Student: How does a nanobody grip a site where hydrophobic side chains lie among acidic and basic ones? The target is a polymerase nucleotidyl transferase domain-containing protein from Cytophagales.

Target sequence: MKATTIDREFILETLRAIRDRLRTEFGIERIGLYGSFARNEQTEKSDIDLVYELAVGRHLVWQEKDRLYRILRRRLHRKIDLVNQEIMNPFVSYYMRKDVIYV

Starting nanobody: QVQLVESGGGLVQAEGSLRLSCLVSGDIPIPYIMGWYRQAPGKQREFVARILDADFINYADSVRGRFTISKDNSKKTLYLQMGSLQPEDTAVYYCRLRSYRDYWGQGTQVTVSS

Computed backbone of the complex, before any changes:
């Protein structure tokens, strides 16, 4: 089986396909793509940078974070840097806001 | 090269059913997403259904409950089972495979008469 390069549009389409499940199972109100893939500047070694926002009062326990990562990893076929917007590093958040694409 | 060939379209009376097939040939890039889109005369192409895998299937609101998307990996075939067809479903139906680029079939005409 030959590995194929993925791009921004594939990632966004994948997120759209799973979005309703993320809301109902994890309480994720929004999920977005940022970083090199969002800018179409990715390389073959680039990780996928995703940011999510939880419903008010909702938090994820370790088992939920692990399951969320596996759902995404299995369908995006690349290492994922998955971050809760609420606790995101302020410098990363500043640059993320310049290129983020929410589904 | 990936090729998509739709079949199963035709003329059917309102409330009738049709099953569309999309045969995929060639070396399919991995990963990929498949779906059905349609275009009625004078209108923009619109989303009908999408399948990522058995756990993640989406439908346009206008077809939810009436249409079922599925695929058979052993036959390399995507299906769209269309039930309770209405004249508004009349369109050319297209199969799509999305990976790092888009692949589209030539389309199959579905015409629903009253």
């Amino acid at each position: 089986m030959k590995a194929t390069t993925i791009d921004r549009e594939f990632i966004l389409e994948t997120l759209r396909a799973i979005r309703d499940r993320l809301r109902t199972e994890f309480g994720i109100e929004r999920i977005g793509l940022y970083g090199s893939f969002a800018r179409n500047e990715q390389t073959e070694k680039s990780d996928i940078d995703l940011v999510y926002e939880l419903a008010v009062g909702r938090h994820l326990v370790w088992q939920e974070k692990d399951r969320l990562y596996r759902i995404l990893r299995r369908r995006l076929h690349r290492k994922i840097d998955l971050v809760n917007q609420e606790i995101m590093n302020p410098f990363v958040s500043y640059y993320m806001r310049k290129d983020v694409i929410y589904v | 090269q990936v090729q998509l060939v739709e079949s199963g379209g035709g003329l059917v009376q309102a409330e009738g059913s049709l099953r569309l097939s999309c045969l995929v040939s060639g070396d399919i890039p991995i990963p990929y997403i498949m779906g059905w889109y349609r275009q009625a005369p004078g209108k923009q192409r619109e989303f009908v259904a999408r399948i990522l895998d058995a756990d993640f299937i989406n439908y346009a609101d206008s077809v939810r409950g009436r249409f079922t998307i599925s695929k058979d990996n052993s036959k390399k075939t995507l299906y769209l089972q269309m039930g309770s067809l209405q004249p508004e479903d009349t369109a050319v139906y297209y199969c799509r495979l999305r990976s790092y680029r888009d692949y589209w079939g030539q389309g199959t005409q579905v015409t629903v008469s009253s």

Tutor: It has to cover nonpolar surface while finding partners for the charges it shields from water. All the structures and outcomes here come from computation, and none has been checked by experiment. Each design mutates the best nanobody so far, which we call the baseline.

Student: Take p.Asp55Glu with p.Ser99Thr. In the nanobody's CDR2 loop, Asp55 forms a salt bridge with target Arg75, while Ser99 in CDR3 grazes target Asp7 and Phe10.

Tutor: The pair is predicted to be beneficial and becomes the baseline. Glu55 bridges target Arg21 as well as Arg75, and binder Leu52 gains packing on target Thr14. Thr99 stays peripheral. Glutamate's extra reach plausibly helps, though the mutations are not separated.

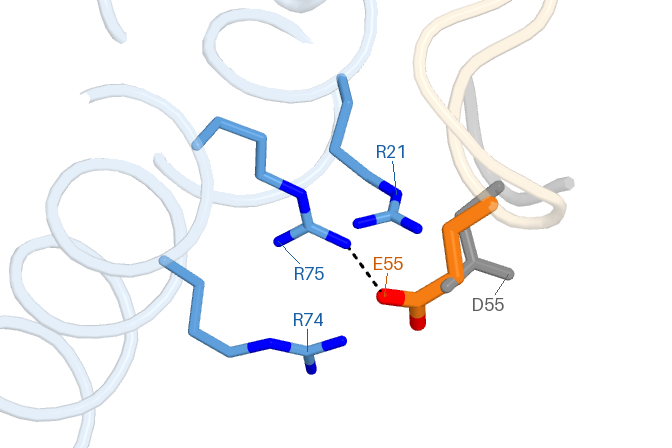
The p.Asp55Glu site, with the old side chain gray, the new one orange, and target Arg21, Arg74 and Arg75 blue. Throughout, dashed lines are the polar contacts of just the one model drawn; only those that persist from model to model count as bonds in the text.

Student: What about p.Leu52Ile, p.Glu55Asp and p.Asn58Asp? Leu52 lies against target Thr14, Ala17 and Arg75, and Glu55 bridges the arginines. Asn58 rests on target Ala17 and hydrogen-bonds to its backbone.

Tutor: Predicted binding is greatly reduced. Ile52 keeps the same partners, but Asp55 loses the salt bridges. Asp58 moves to target Arg16 and Arg19, pairing with the latter but nearing target Asp20, and binder Arg50 approaches those same arginines. Lost bridges and like-charge repulsion may both contribute.

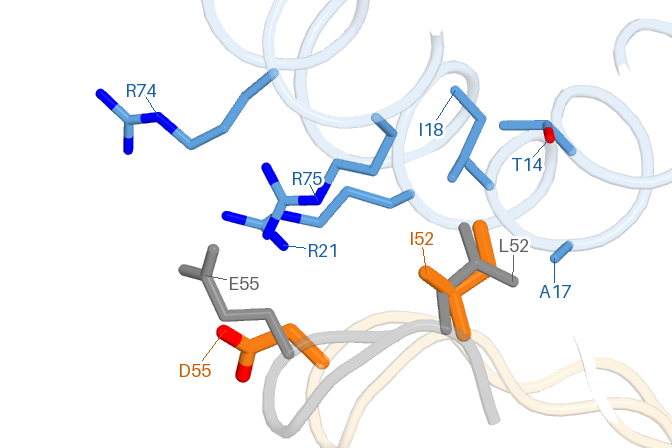
Mutations p.Leu52Ile and p.Glu55Asp with target Thr14, Ala17, Arg21 and Arg75.

Student: And p.Ile57Thr? Ile57 has no lasting contact with the target.

Tutor: It underperforms in silico. Thr57 only brushes target Ala17, yet binder Asn58 loses its hold there, and binder Arg50 shifts its packing from target Glu13 to Arg16. Isoleucine may help position its neighbors.

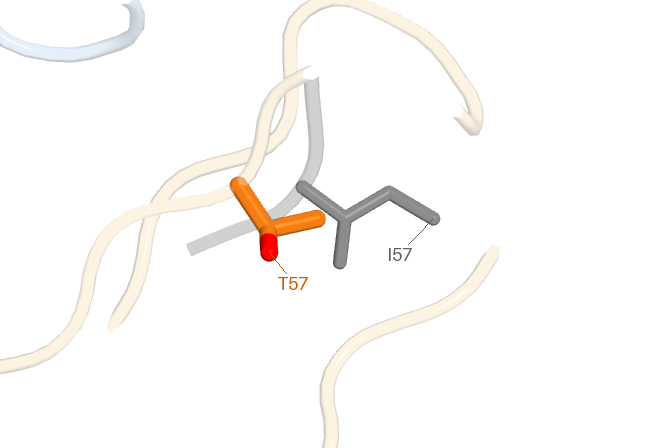
The p.Ile57Thr site, with no target residue near enough to draw.

Student: Suppose we combine p.Ile30Thr, p.Arg50Asn and p.Arg98Lys. Ile30 in CDR1 skims target Thr5. Arg50 packs against target Glu13 and Ala17, forming a salt bridge with the former, and Arg98 pairs with target Asp7 while leaning on Glu9.

Tutor: This is predicted to be advantageous, and all three carry forward. Thr30 makes a backbone hydrogen bond with target Thr5, and Lys98 keeps arginine's partners while adding target Phe10. Asn50 has no stable contact. Binder Pro31 gains target Leu76, while Leu52 leaves target Thr14. A closer fit of CDR1 and CDR3 may outweigh the lost bridge, but no single mutation can take the credit.

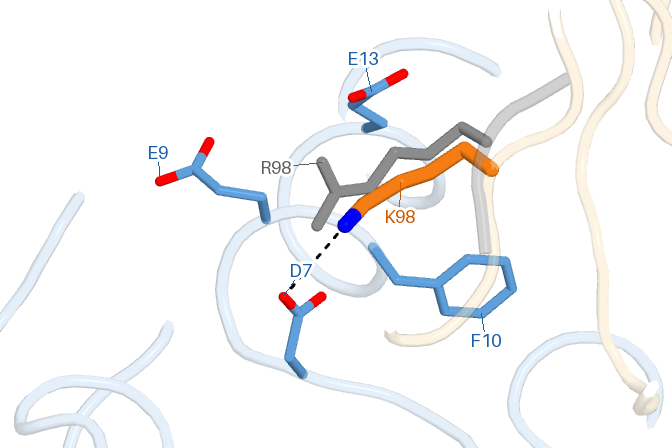
Mutation p.Arg98Lys with target Asp7, Glu9, Phe10 and Glu13.

Student: How does p.Thr99Ile fare? Thr99 lightly touches target Thr5, Asp7 and Phe10.

Tutor: It is predicted to be deleterious. Ile99 is just as peripheral, and binder Tyr100 loses its packing on target Ile6. The added hydrophobic bulk seems to disturb a neighbor without finding a surface of its own.

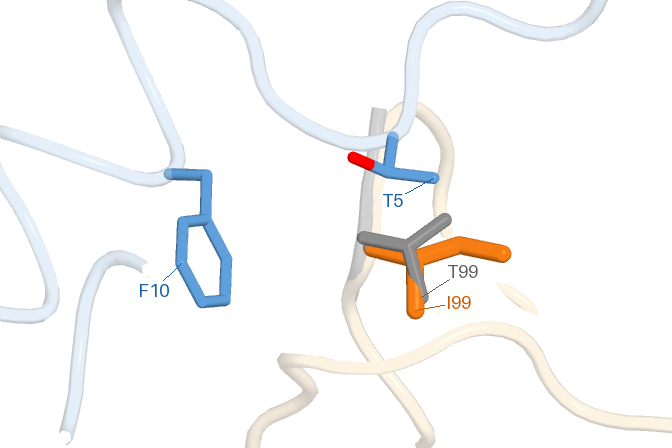
Mutation p.Thr99Ile near target Thr5 and Phe10.

Student: What of p.Asn58Met, replacing the side chain that rests on target Ala17 and bonds to its backbone?

Tutor: Predicted binding is essentially unchanged, so the baseline keeps Asn58. Met58 lies against target Arg16, and target Thr14 gains binder Leu52 while losing binder Ile33. New packing may roughly repay the lost hydrogen bond.

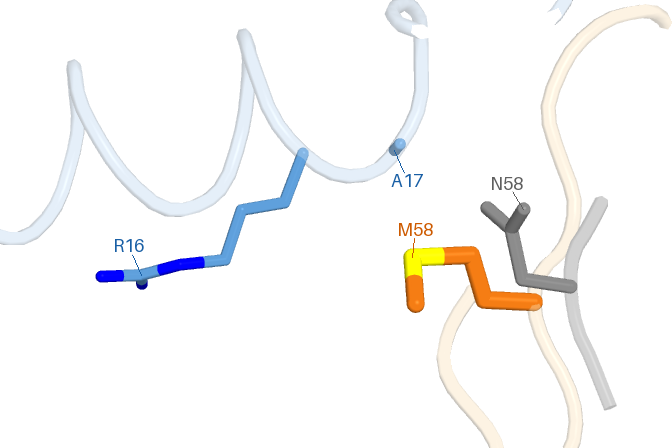
Mutation p.Asn58Met beside target Arg16 and Ala17.

Student: Tyr32 makes only glancing contact with target Phe10. What happens with p.Tyr32Asp?

Tutor: That is predicted to be severely damaging. Asp32 grazes the same residue, so the contacts don't explain it. Perhaps the ring supports CDR1, or a charge is costly so near a nonpolar surface.

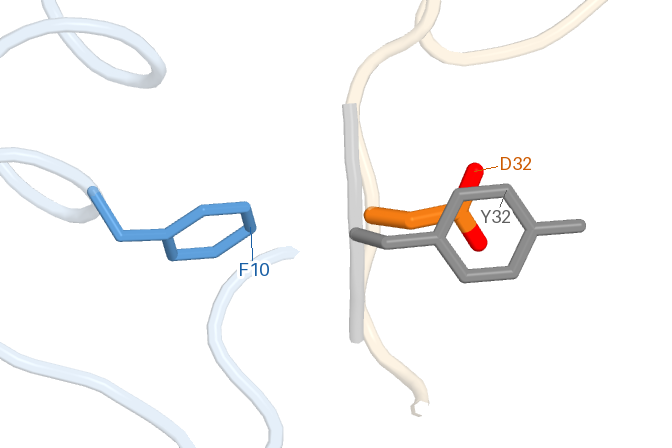
Mutation p.Tyr32Asp beside target Phe10.

Student: And p.Asn58Asp alone? Asn58 still packs against target Ala17 and bonds to its backbone.

Tutor: It outperforms the baseline in silico and is kept. Asp58 retains the packing without the hydrogen bond. Binder Asn50 now bonds to target Glu13, and Leu52 gains target Thr14 and Ile18, although Pro31 and Ile33 release target Leu76 and Thr14, respectively. The benefit may come from CDR2 settling differently. This mutation also appears in the poorly faring combination with p.Leu52Ile, so a group's outcome need not describe each member.

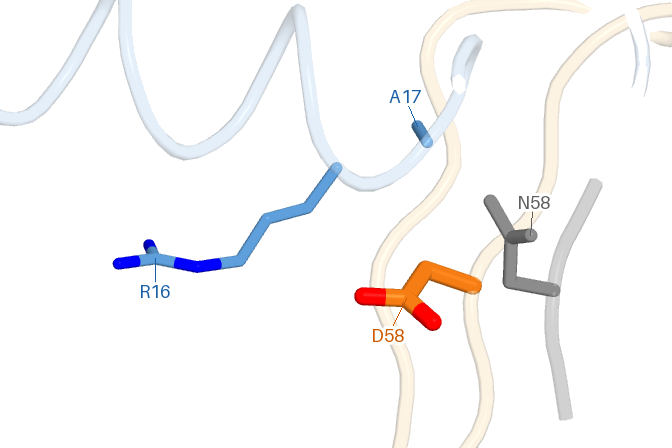
Mutation p.Asn58Asp beside target Arg16 and Ala17.

Student: Consider p.Phe56Tyr. Phe56 nestles among target Ala17, Ile18, Arg21, Ile71 and Arg75.

Tutor: Predicted binding is sharply reduced. Tyr56 hydrogen-bonds to target Arg21 but loses Ile71. Binder Leu52 loses target Ile18 and Glu55 its bridge to target Arg75, while Asp58 gains target Arg16. Accommodating the hydroxyl probably displaces the ring from its hydrophobic seat.

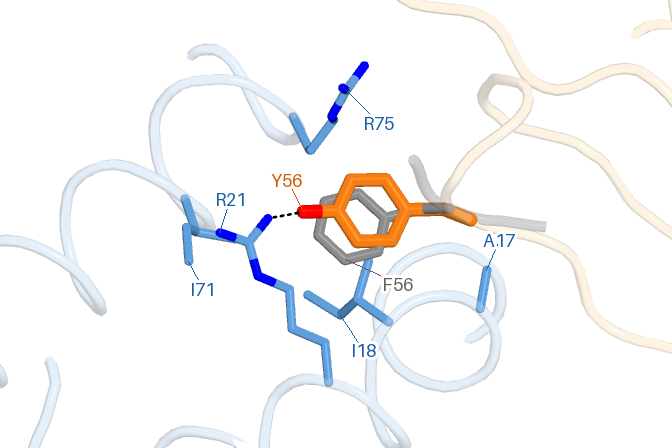
Mutation p.Phe56Tyr among target Ala17, Ile18, Arg21, Ile71 and Arg75.

Student: What about p.Thr30Tyr with p.Asn50His? Thr30 now just skims target Thr5 and His77, and Asn50 bonds to target Glu13.

Tutor: The design underperforms badly in silico. It has no reliable bound arrangement, so new contacts cannot be described. Either larger side chain could be hard to accommodate.

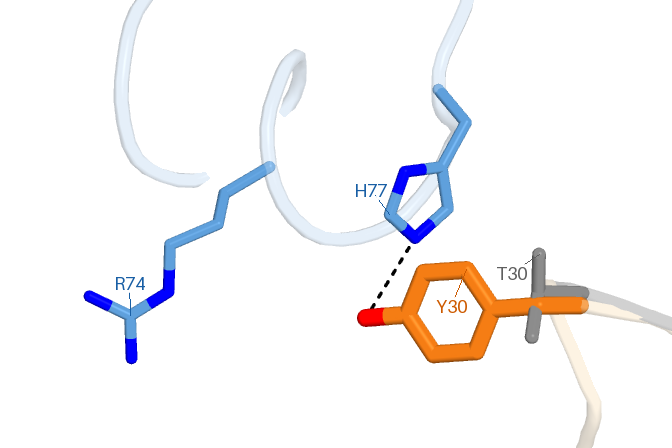
Mutation p.Thr30Tyr near target Arg74 and His77.

Student: Take p.Glu55Asp, p.Asp58Asn and p.Lys98Arg. Glu55 bridges target Arg21 and Arg75, Asp58 rests on target Ala17, and Lys98 pairs with target Asp7 while lying along Glu9 and Phe10.

Tutor: Together they are predicted to be strongly deleterious. Asp55 keeps the Arg75 bridge but has only a backbone hydrogen bond with Arg21. Asn58 regains its bond to Ala17, and Arg98 holds Asp7 without lysine's packing. Binder Asn50 and Leu52 lose their recent gains, while Pro31 and Ile33 recover contacts. Similar side chains evidently need not fit alike, though the blame cannot be divided.

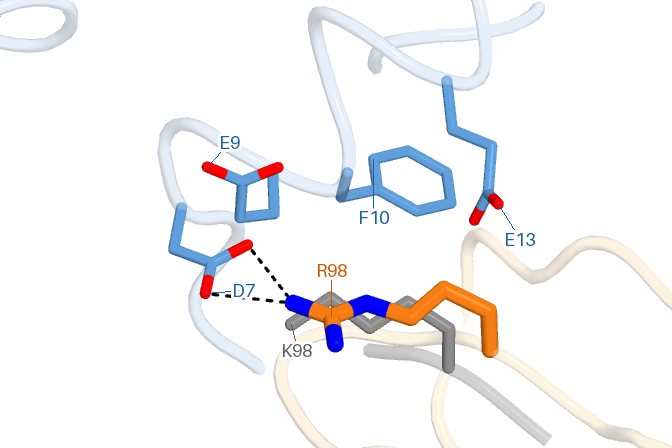
Mutation p.Lys98Arg with target Asp7, Glu9, Phe10 and Glu13.

Student: What does p.Asn50His do alone, given Asn50's hydrogen bond to target Glu13?

Tutor: It is predicted to be highly damaging. His50 gives up that bond and sits on target Ala17, which binder Asp58 no longer touches. Leu52 loses target Ile18, though Ile33 gains target Thr14. The ring probably crowds CDR2, which might also account for the result with p.Thr30Tyr.

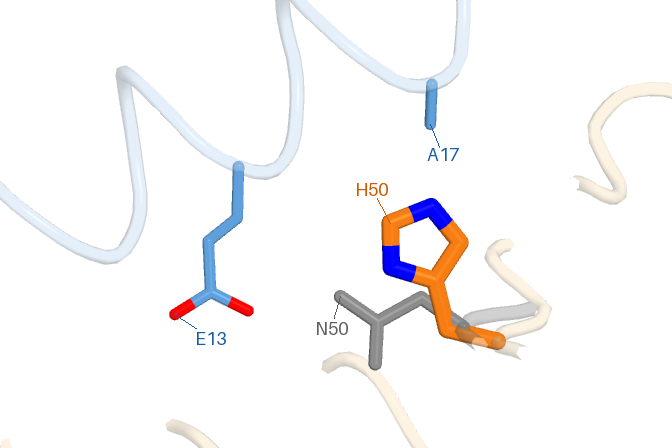
Mutation p.Asn50His with target Glu13 and Ala17.

Student: How about p.Tyr32Arg, p.Asn50Trp and p.Phe56Arg? Tyr32 brushes target Phe10, Asn50 bonds to target Glu13, and Phe56 occupies the patch around target Ile18 and Ile71.

Tutor: Predicted binding is greatly reduced, and no dependable complex emerges. Arg56 would bring positive charge near target Arg21 and Arg75, and Trp50 adds considerable bulk, but any of the three could be responsible.

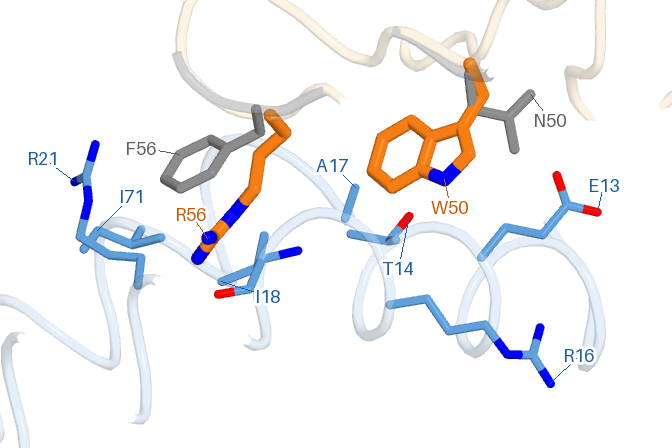
Mutations p.Phe56Arg and p.Asn50Trp laid onto the baseline pose, with target Glu13, Ala17, Ile18, Arg21 and Ile71.

Student: And p.Pro31Leu, p.Ile33Gln and p.Glu55Tyr? Pro31 contacts target Ile6, Phe10 and His77, Ile33 lies on target Phe10 and Glu13, and Glu55 pairs with target Arg21 and Arg75.

Tutor: This underperforms by a wide margin in silico, leaving the nanobody's placement uncertain. It sacrifices proline's rigidity, a nonpolar contact and a complementary charge at once, and each loss could matter.

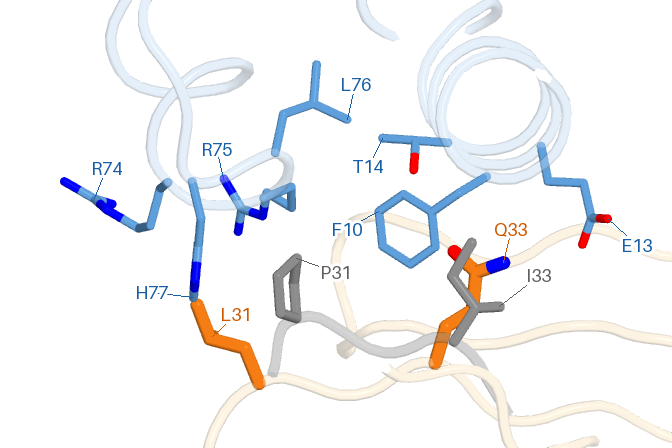
Mutations p.Pro31Leu and p.Ile33Gln superposed on the baseline pose, with target Phe10, Glu13, Leu76 and His77.

Student: Suppose we make p.Tyr32Leu, p.Phe56Trp and p.Lys98Glu. Tyr32 grazes target Phe10, Phe56 sits against target Ile18 and its neighbors, and Lys98 bridges target Asp7.

Tutor: The combination is predicted to be very damaging, with no trustworthy binding geometry. Glu98 would face acidic target Asp7 and Glu9, and tryptophan may be too large for phenylalanine's place. Neither explanation is isolated here.

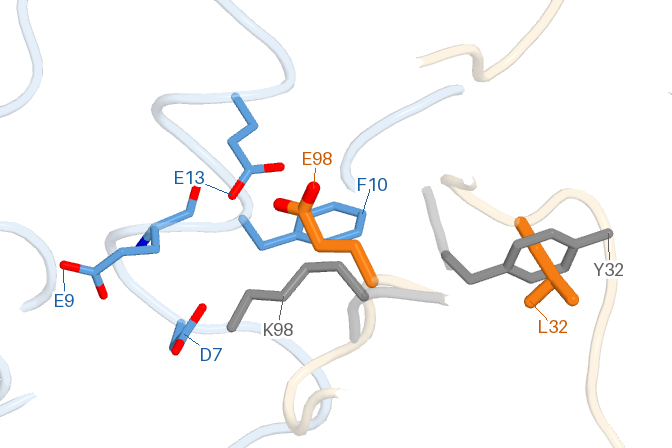
Mutations p.Lys98Glu and p.Tyr32Leu laid onto the baseline pose, with target Asp7, Glu9, Phe10 and Glu13.

Student: What of p.Asp58Ser with p.Lys98Arg? Asp58 touches target Ala17, and Lys98 engages target Asp7, Glu9 and Phe10.

Tutor: In silico, the pair underperforms heavily. Ser58 scarcely reaches Ala17, and Arg98 keeps only the Asp7 bridge. Binder Asn50 and Tyr100 lose hydrogen bonds to target Glu13 and Thr5, and Leu52 loses target Ile18, although Pro31 gains target Leu76. CDR2 and CDR3 both appear to loosen, and either mutation may contribute.

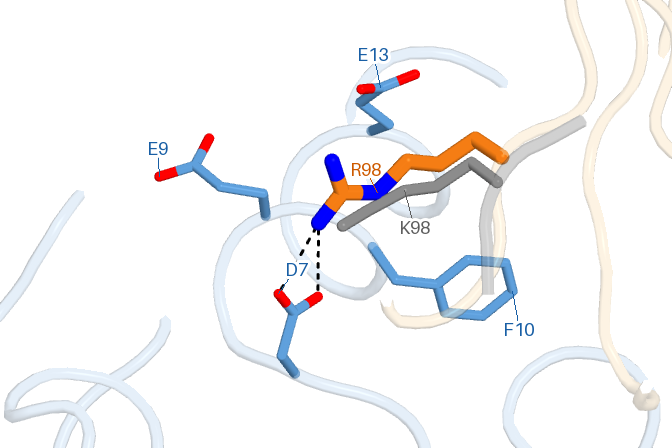
The p.Lys98Arg site beside target Asp7, Glu9, Phe10 and Glu13.

Student: How does p.Asp58Glu compare? It lengthens the acid resting on target Ala17.

Tutor: Predicted binding is reduced. Glu58 turns to target Arg16, packing there and forming a salt bridge. Binder Pro31 gains target Leu76, but Leu52 loses target Ile18. Reaching the new partner may draw CDR2 away from a better fit.

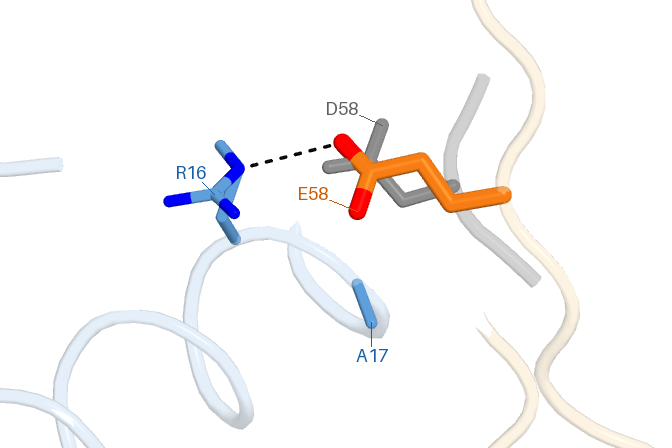
Mutation p.Asp58Glu beside target Arg16 and Ala17.

Student: What happens with p.Ile33Asn, where isoleucine lies against target Phe10 and Glu13?

Tutor: It is predicted to be strongly deleterious, and the nanobody cannot be placed reliably. A polar amide, though similar in size, is presumably a poor partner for the phenyl ring.

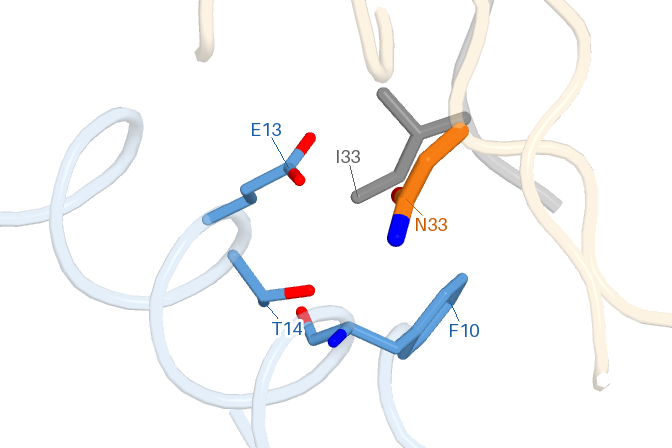
Mutation p.Ile33Asn superposed on the baseline pose, with target Phe10, Glu13 and Thr14.

Student: And p.Ile33Gly, at that same contact with target Phe10 and Glu13?

Tutor: Predicted binding is again greatly reduced, with no convincing complex. Glycine adds no polar side chain, so the two results together suggest that isoleucine's nonpolar bulk is what matters.

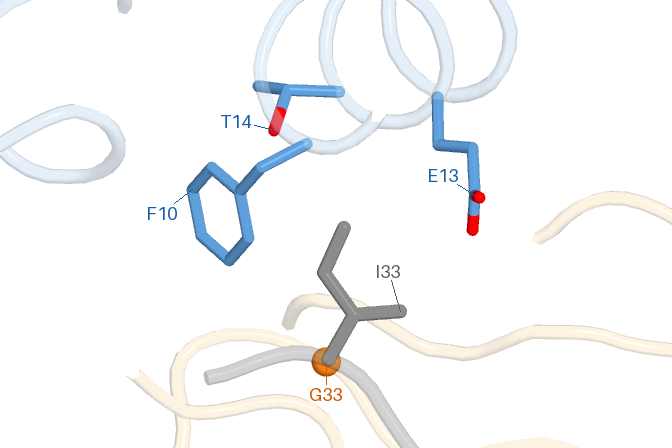
Mutation p.Ile33Gly laid onto the baseline pose, with target Phe10, Glu13 and Thr14.

Student: Which design is best overall?

Tutor: The one carrying p.Ile30Thr, p.Arg50Asn, p.Asp55Glu, p.Asn58Asp, p.Arg98Lys and p.Ser99Thr. It far outperforms the starting nanobody in silico, and its interface is predicted with confidence.

Its sequence: QVQLVESGGGLVQAEGSLRLSCLVSGDIPTPYIMGWYRQAPGKQREFVANILDAEFIDYADSVRGRFTISKDNSKKTLYLQMGSLQPEDTAVYYCRLKTYRDYWGQGTQVTVSS

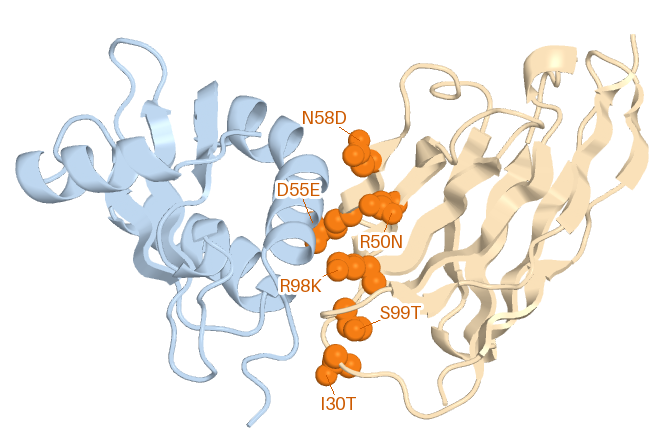
The whole final complex, with the target pale blue, the nanobody pale orange, and side chains that differ from the start as orange spheres.

Student: So what does this target want from a binder?

Tutor: The predictions favor snug nonpolar packing bordered by matching charges. Binder Pro31 and Ile33 cover target Phe10, while Leu52 and Phe56 cover target Ala17 and Ile18, with the plain phenyl ring reaching Ile71. On the basic side, binder Asp53 and Glu55 meet target Arg75, and the longer acid also reaches Arg21. On the acidic side, binder Arg96 and a compact Asn50 engage target Glu13, and Lys98 pairs with target Asp7 while packing beside it. Binder Tyr100 holds target Thr5 and Ile6.

They also favor a short acid at binder position 58, and keeping Tyr32, Ile57 and Thr99 although these make little or no contact. They disfavor a polar or missing side chain at 33, a ring at 50, a hydroxyl on the ring at 56, and new hydrogen bonds or salt bridges that come at the expense of packing around target Ile18.